# Fitting a nanobody to the strands of a sorting domain

A binder at this site had to grip exposed β-strands and their adjoining loops, where small hydrophobic patches lie among charged side chains and backbone polar groups. Covering such a surface displaces water, so the lost hydrogen bonds need replacing. The target was a secretion system C-terminal sorting domain-containing protein from Flavobacteriaceae, possibly a single domain of it, and the binder was a nanobody (VHH).

Target sequence: MFVLNNGAVTDIVIDGTNLGTADNTIAGFSYYPNPTTGVLNLRSVDNIENVSIYNLLGQRVMDSRVDATSSQLDVSALSPGTYLMKVSVNGQIGTYKVLKD

Starting nanobody: QVQLVESGGGVVQPGRSLRLSCAASGSLSGLNTMGWYRQAPGKQRELVASIFSRSGIINYADSVKGRFTISRDNSKNTMYLQMNSLKPEDTAVYYCYARLAYDLYGPVRRYDDYWGQGTQVTVSS

This is the structural model for those sequences.
Amino acid sequence: MFVLNNGAVTDIVIDGTNLGTADNTIAGFSYYPNPTTGVLNLRSVDNIENVSIYNLLGQRVMDSRVDATSSQLDVSALSPGTYLMKVSVNGQIGTYKVLKD
Amino acid sequence: QVQLVESGGGVVQPGRSLRLSCAASGSLSGLNTMGWYRQAPGKQRELVASIFSRSGIINYADSVKGRFTISRDNSKNTMYLQMNSLKPEDTAVYYCYARLAYDLYGPVRRYDDYWGQGTQVTVSS
């Protein structure tokens, strides 16, 4: 089971970039589980270049090179809370909410 | 500050095996990920296999699952790629890769990527 977030987090700014409303998602990308306890599975129709995770203060707390259509991320070092994940696929940036238990 | 040196490449017949080694030297404090990438002529560089240093989580490209095995010997700062049942489509330059992570400010992290110079693997009869 997996959950898609539409990226409609309008009150959060990451790296000076405002996370906009709906339409900040990438077709064919999914991730699970959400919430996660330490492992985040990524899947995409197209190659995933890079993934970055930000806390709600806009600080980047993780950056991972992927270069694959599927991957597992180790997020066990993240404190419980809500994070925003930016995913790069073919130069397109998608933004997703991640809940870490 | 980190140097990665690959070895073990060569020319082999289909169905045979090779073992690649990557010796890491320099400061490995903050090591986040190590892995192998490959690039065939005219193609984009692609992930072959990777290991997260903290968790030991391993990822493989779909084209090599079941045939290739990545491993590390932390006591020697050496990473290996055992390549079994080699096919002509495995022909490429194989690169060792490492990513180090440093804390910059509070939870903000900087990442430094390091690449080896590559070792040629050629699978042909």

All structures and effects described here came from a prediction model and may not reflect real binding. Numbering runs sequentially along each chain rather than by an antibody scheme.

At the start, CDR2 lay over the target's Ser71 to Ala77, CDR3 followed its Gln59 to Asp63, and the framework touched its Arg65 and Asp67. Each variant carried one binder edit and was compared with the template, the best design up to that point.

## R54H

Arg54 in CDR2 rested against the target's Ala77. With histidine there, predicted binding was impaired, and the template stayed. The model could not place this variant reliably. Histidine is shorter and mostly neutral, so losing a positive charge near the target's Asp74 may have mattered.

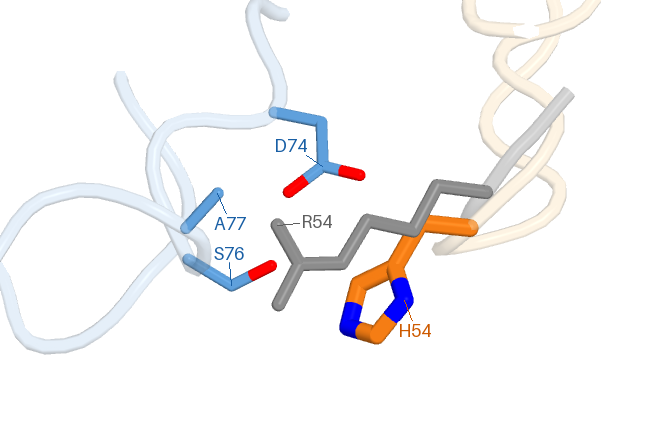
R54H beside the target's Asp74, Ser76 and Ala77, with the old side chain gray, the new one orange and target residues blue. These views use one predicted model apiece and draw its polar contacts as dashes; some don't hold up in repeat predictions, and the text doesn't count them.

## F52I

Phe52 in CDR2 lay against the target's Leu73 and Asp74. With isoleucine, the complex was expected to form less readily, and the edit was dropped. No trustworthy binding geometry emerged. A β-branched side chain probably could not cover this strand as a flat ring did.

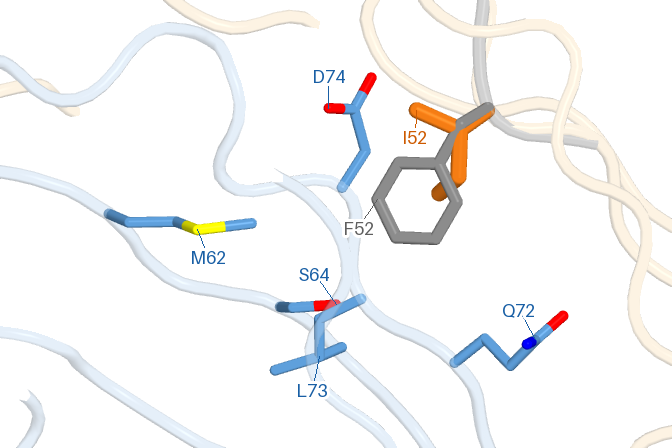
F52I laid onto the earlier design's pose, with the target's Met62, Leu73 and Asp74.

## R99Q

Arg99 in CDR3 formed a salt bridge with the target's Asp63 and hydrogen-bonded to its backbone. Glutamine enhanced predicted affinity, and this variant became the template.

Gln99 kept the backbone bond without the salt bridge. Framework Leu47 gained a main-chain hydrogen bond with the target's Asp67 and packing against its Ala68. The binder's Tyr111 moved its hydrogen bond from the backbone of target Asp63 to that of Val61, which lost contact with binder Pro107. A shorter, neutral donor apparently let the nanobody seat better, outweighing the ion pair.

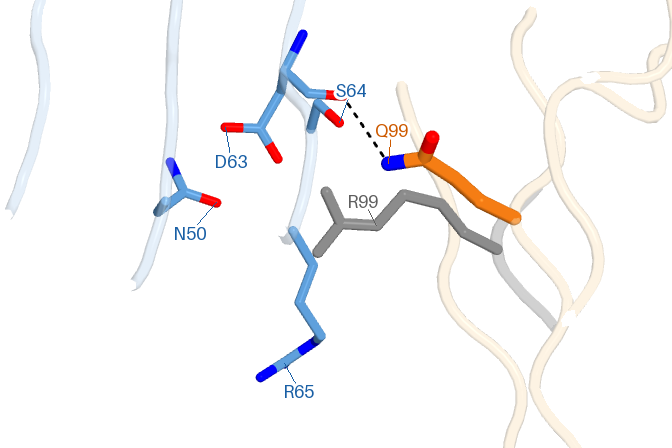
R99Q with the target's Asp63, Ser64 and Arg65.

## I57V

Ile57 in CDR2 touched the target's Val39 and Asp74. Valine impaired modelled binding and was not kept. It only grazed those residues and the target's Gln72, suggesting that isoleucine's extra carbon supplied needed reach.

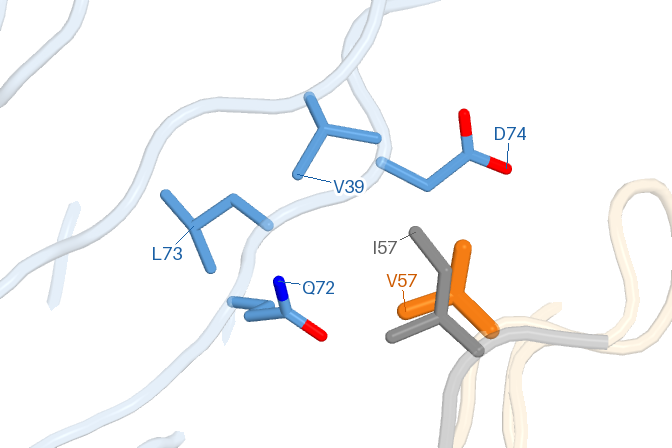
I57V with the target's Val39, Gln72 and Asp74.

## Y97V

Tyr97, at the base of CDR3, just brushed the target's Arg65. With valine, the complex was predicted to form less readily, so tyrosine stayed.

Val97 made no lasting contact, and the nanobody shifted. CDR2 picked up contacts with the target's Met62, Ser71 and Ser76, but framework Tyr37 and Leu47 lost their hold on its Asp67 and Ala68. The ring may have propped up the framework side of the interface.

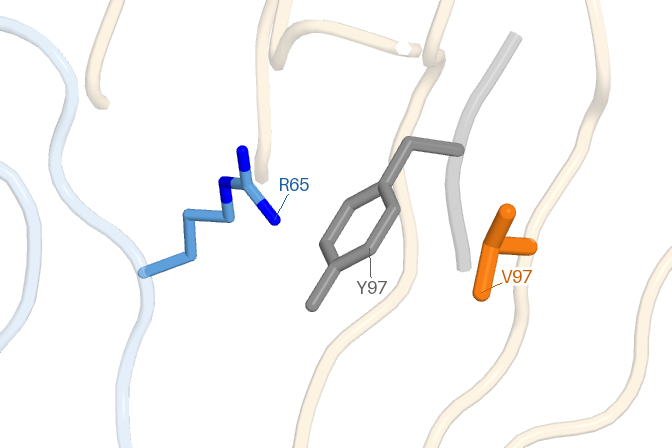
Y97V with the target's Arg65.

## N59Y

The binder's Asn59, in CDR2, nestled against the target's Ser71 and Gln72 and hydrogen-bonded to the Gln72 backbone. Tyrosine sharply reduced predicted affinity and was discarded. The model found no convincing arrangement of the chains. A bulky ring probably could neither fit so near the strand nor reproduce the short amide's bond.

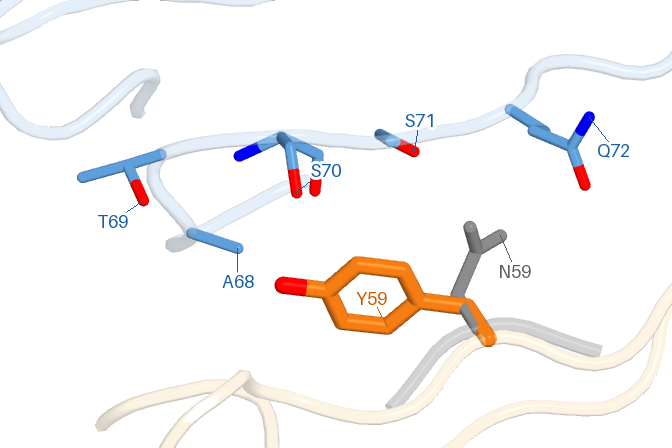
N59Y laid onto the earlier design's pose, with the target's Ser70, Ser71 and Gln72.

## F52Y

This edit added a hydroxyl to Phe52, the ring on the target's Leu73 and Asp74. Predicted binding improved, and Tyr52 joined Gln99 in the template.

Tyrosine covered the same residues, while binder Ser55 stopped packing against target Asp74 and binder Ile57 left target Val39. These contacts did not explain the gain. Together with the isoleucine result, it suggested a preference for an aromatic ring, with room for a polar tip.

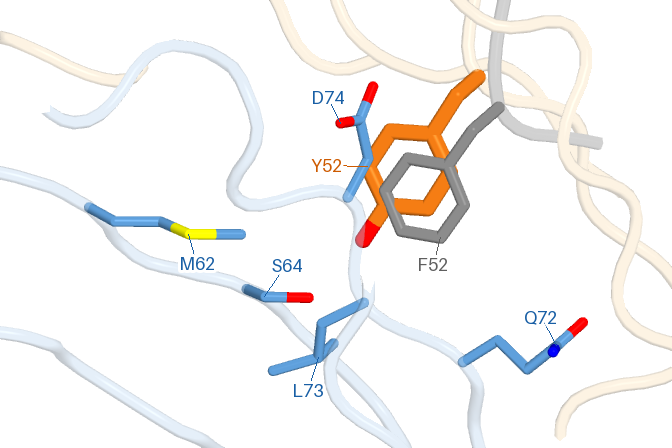
F52Y with the target's Met62, Leu73 and Asp74.

## I58V

Ile58 in CDR2 made only glancing contact with the target's Gln72. With valine, the complex was expected to form about as readily, and the template was unchanged. Valine skimmed the same residue, so the missing carbon seemed to contribute little to the interface.

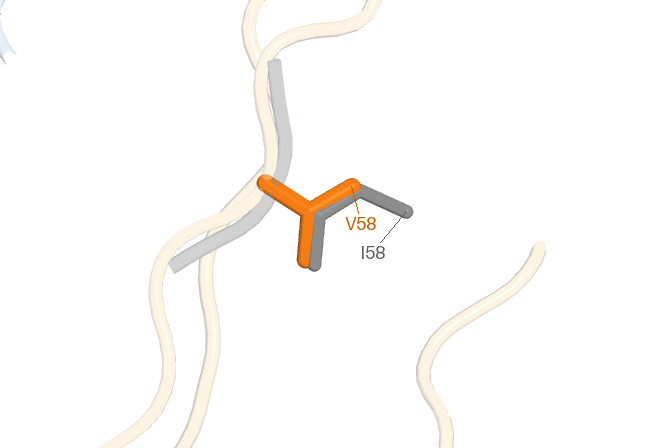
I58V, with no target residue close enough to be drawn.

## V108Y

Val108 in CDR3 leaned on the target's Gln59. Tyrosine reduced computed affinity and was not adopted. It preserved the packing and added a hydrogen bond to that glutamine, so the contacts left the loss unexplained. An exposed hydrogen bond competes with water and may not have repaid the cost of accommodating a ring.

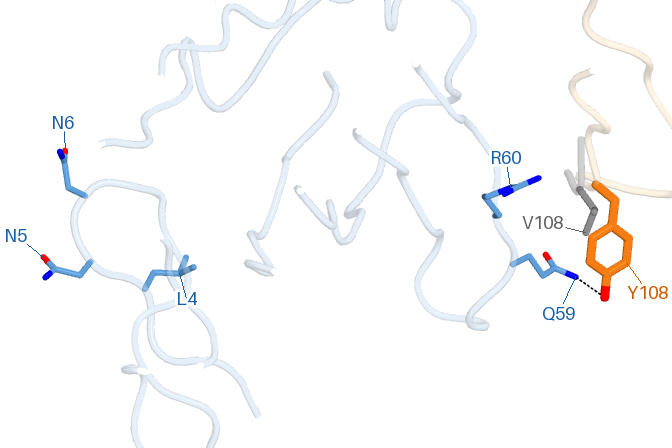
V108Y with the target's Gln59 and Arg60, and its Leu4 to Asn6.

## Y97H

In this template, the binder's Tyr97 packed against the target's Arg65. Histidine impaired predicted binding and was set aside. It held no persistent target contact, although binder Ile57 regained target Val39. Like valine, it was probably too short to replace tyrosine, whose ring can lie favorably against an arginine.

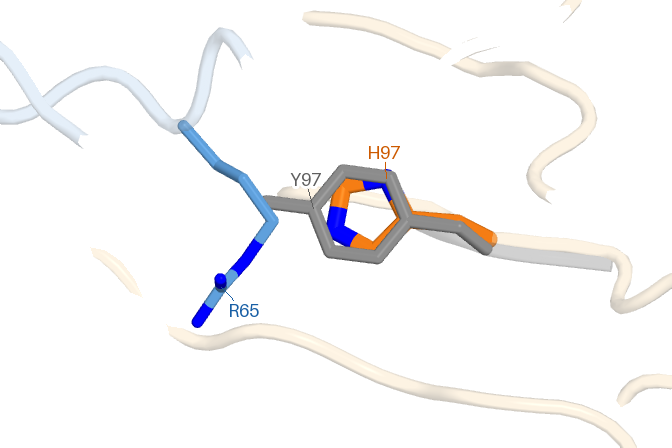
Y97H with the target's Arg65.

## Y111H

Tyr111 in CDR3 hydrogen-bonded to the backbone of the target's Val61 and covered its Met62 and Asp63. With histidine, the complex was predicted to form much less readily, and tyrosine was retained. The variant could not be positioned with confidence. The smaller ring probably could not span both the packing surface and the backbone partner.

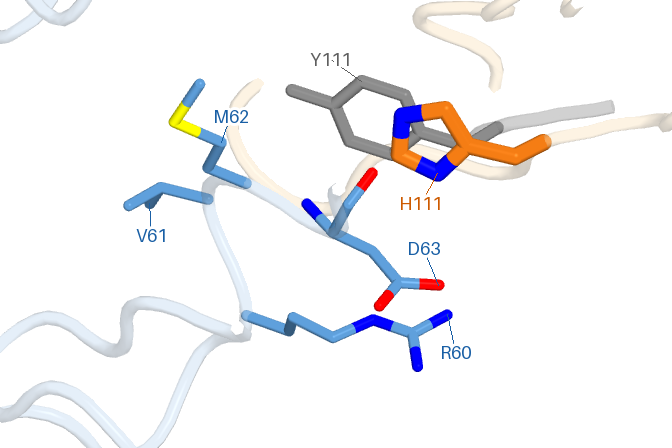
Y111H with the target's Val61, Met62 and Asp63.

## Y111T

Threonine replaced the same tyrosine over the target's Val61 to Asp63. This reduced predicted affinity, and the template stood. Thr111 scarcely reached the target's Arg60 and Asp63, while binder Ile57 recovered target Val39. A hydroxyl seemed of little use without the ring to carry it to the strand. Why threonine cost less than histidine was unclear.

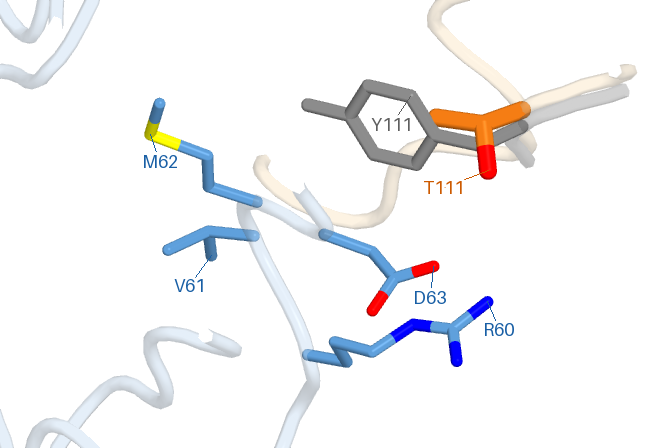
Y111T with the target's Arg60 to Asp63.

## R109P

Arg109 in CDR3 made a main-chain hydrogen bond with the target's Arg60. Proline enhanced modelled binding and was carried into the template.

Pro109 gave up that bond and sat against the target's Val61. Binder Arg54 gained a salt bridge with target Asp74 and a hydrogen bond to Ser76, and binder Leu104 reached target Ala77. The binder's Tyr97 and Tyr111 lost packing on target Arg65 and Asp63, respectively. Proline restricts the backbone and may have held CDR3 in a shape that improved the fit beyond its own position.

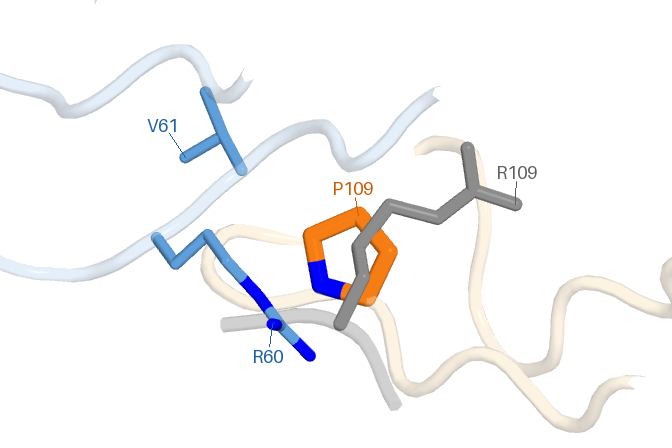
R109P with the target's Arg60 and Val61.

## Y111E

The binder's Tyr111 still bonded to the target's Val61 backbone and lay on its Met62. With glutamate, the complex was expected to form far less readily, so the edit was dropped.

Glu111 found no stable partner and the nanobody moved, breaking framework hydrogen bonds to the target's Arg65 and Asp67 and packing on its Ala68. A carboxylate lacks both tyrosine's ring and its donor, and may also have been repelled by the target's Asp63.

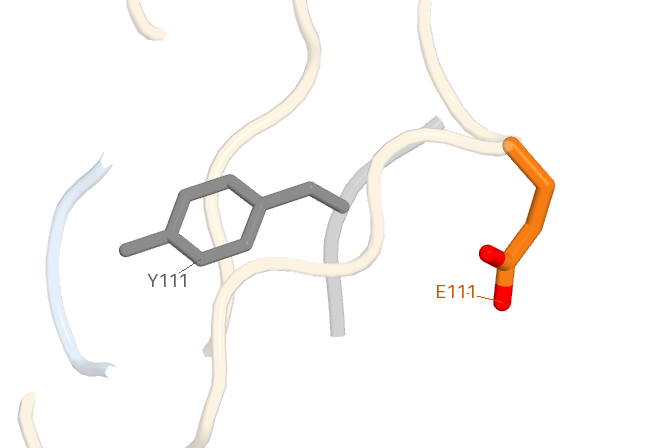
Y111E, with the old binder laid onto the new pose and no target residue close enough to be drawn.

## I57Y

The binder's Ile57 now packed only on the target's Asp74. Tyrosine greatly reduced predicted affinity and was not kept. No dependable model of the complex resulted. With valine apparently too short and tyrosine probably too bulky, this position seemed to have a narrow size tolerance.

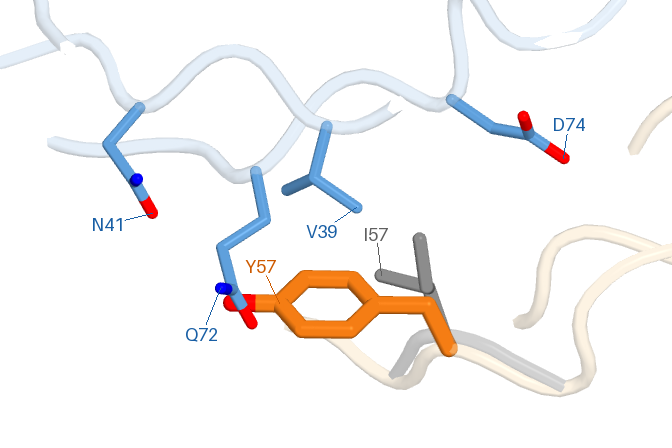
I57Y laid onto the earlier design's pose, with the target's Val39, Gln72 and Asp74.

## P109L

The binder's Pro109 rested on the target's Val61. Leucine severely impaired computed binding, and proline stayed. Leu109 only brushed the target's Arg60 and Val61, and the contacts that binder Arg54 and Leu104 had gained with proline disappeared. This pointed to proline's backbone constraint, rather than hydrophobicity alone, as its contribution.

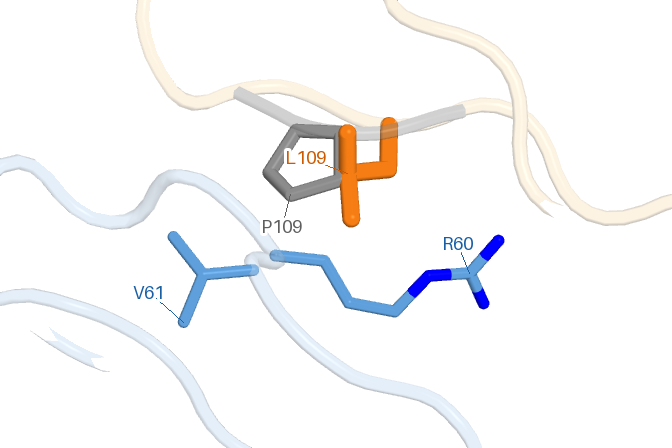
P109L with the target's Arg60 and Val61.

## Q99R

This edit restored arginine where the binder's Gln99 bonded to the target's Asp63 backbone. The complex was predicted to form much less readily, and glutamine remained.

Arg99 kept the backbone bond but did not recover its salt bridge. New hydrogen bonds formed to the target's Arg65, Thr69 and Ser71, yet framework Tyr37 and Leu47 lost theirs to its Arg65 and Asp67. The longer side chain again seemed to hinder framework seating.

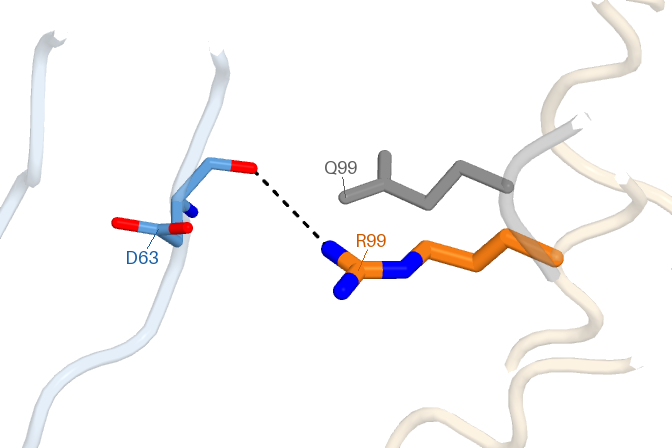
Q99R with the target's Asp63.

## The design carrying F52Y+R99Q+R109P

The best design overall was F52Y+R99Q+R109P. It was predicted to bind far better than the starting nanobody, with a confidently modelled interface.

Final nanobody: QVQLVESGGGVVQPGRSLRLSCAASGSLSGLNTMGWYRQAPGKQRELVASIYSRSGIINYADSVKGRFTISRDNSKNTMYLQMNSLKPEDTAVYYCYAQLAYDLYGPVPRYDDYWGQGTQVTVSS

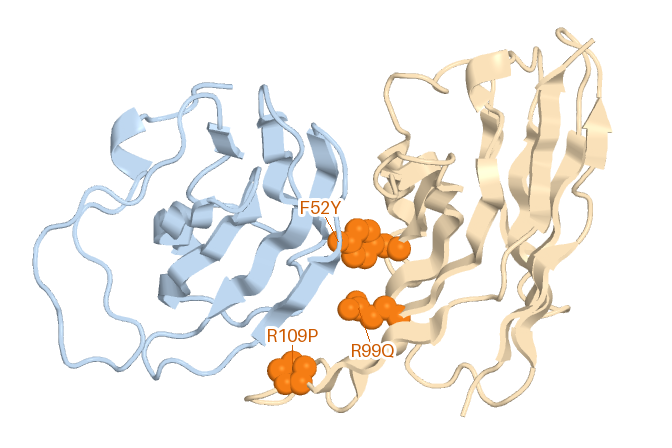
The whole final complex, with the target pale blue, the binder pale orange and side chains that differ from the start as orange spheres.

## What this target wanted from a binder

The predictions favored close contact with the target's backbone. In CDR3, that meant a neutral amide at 99 for target Asp63 and tyrosine at 111 for target Val61 and Met62, supported by proline at 109, valine at 108 and tyrosine at 97. Framework Tyr37 and Leu47, never edited themselves, bonded to the backbone of target Arg65 and Asp67, and several variants with weaker predicted binding lost contacts there.

In CDR2, the model favored an aromatic ring at 52, preferably tyrosine, over target Leu73 and Asp74. It also favored arginine at 54 and isoleucine at 57 beside that aspartate, and a small amide at 59 for the target's Gln72 backbone. Position 58 tolerated valine.

The predictions argued against bulky rings at binder positions 57, 59 and 108, smaller side chains at 52, 57, 97 and 111, an acid at 111, and arginine or leucine at 109. They also disfavored arginine at 99, even though it could pair with a target aspartate.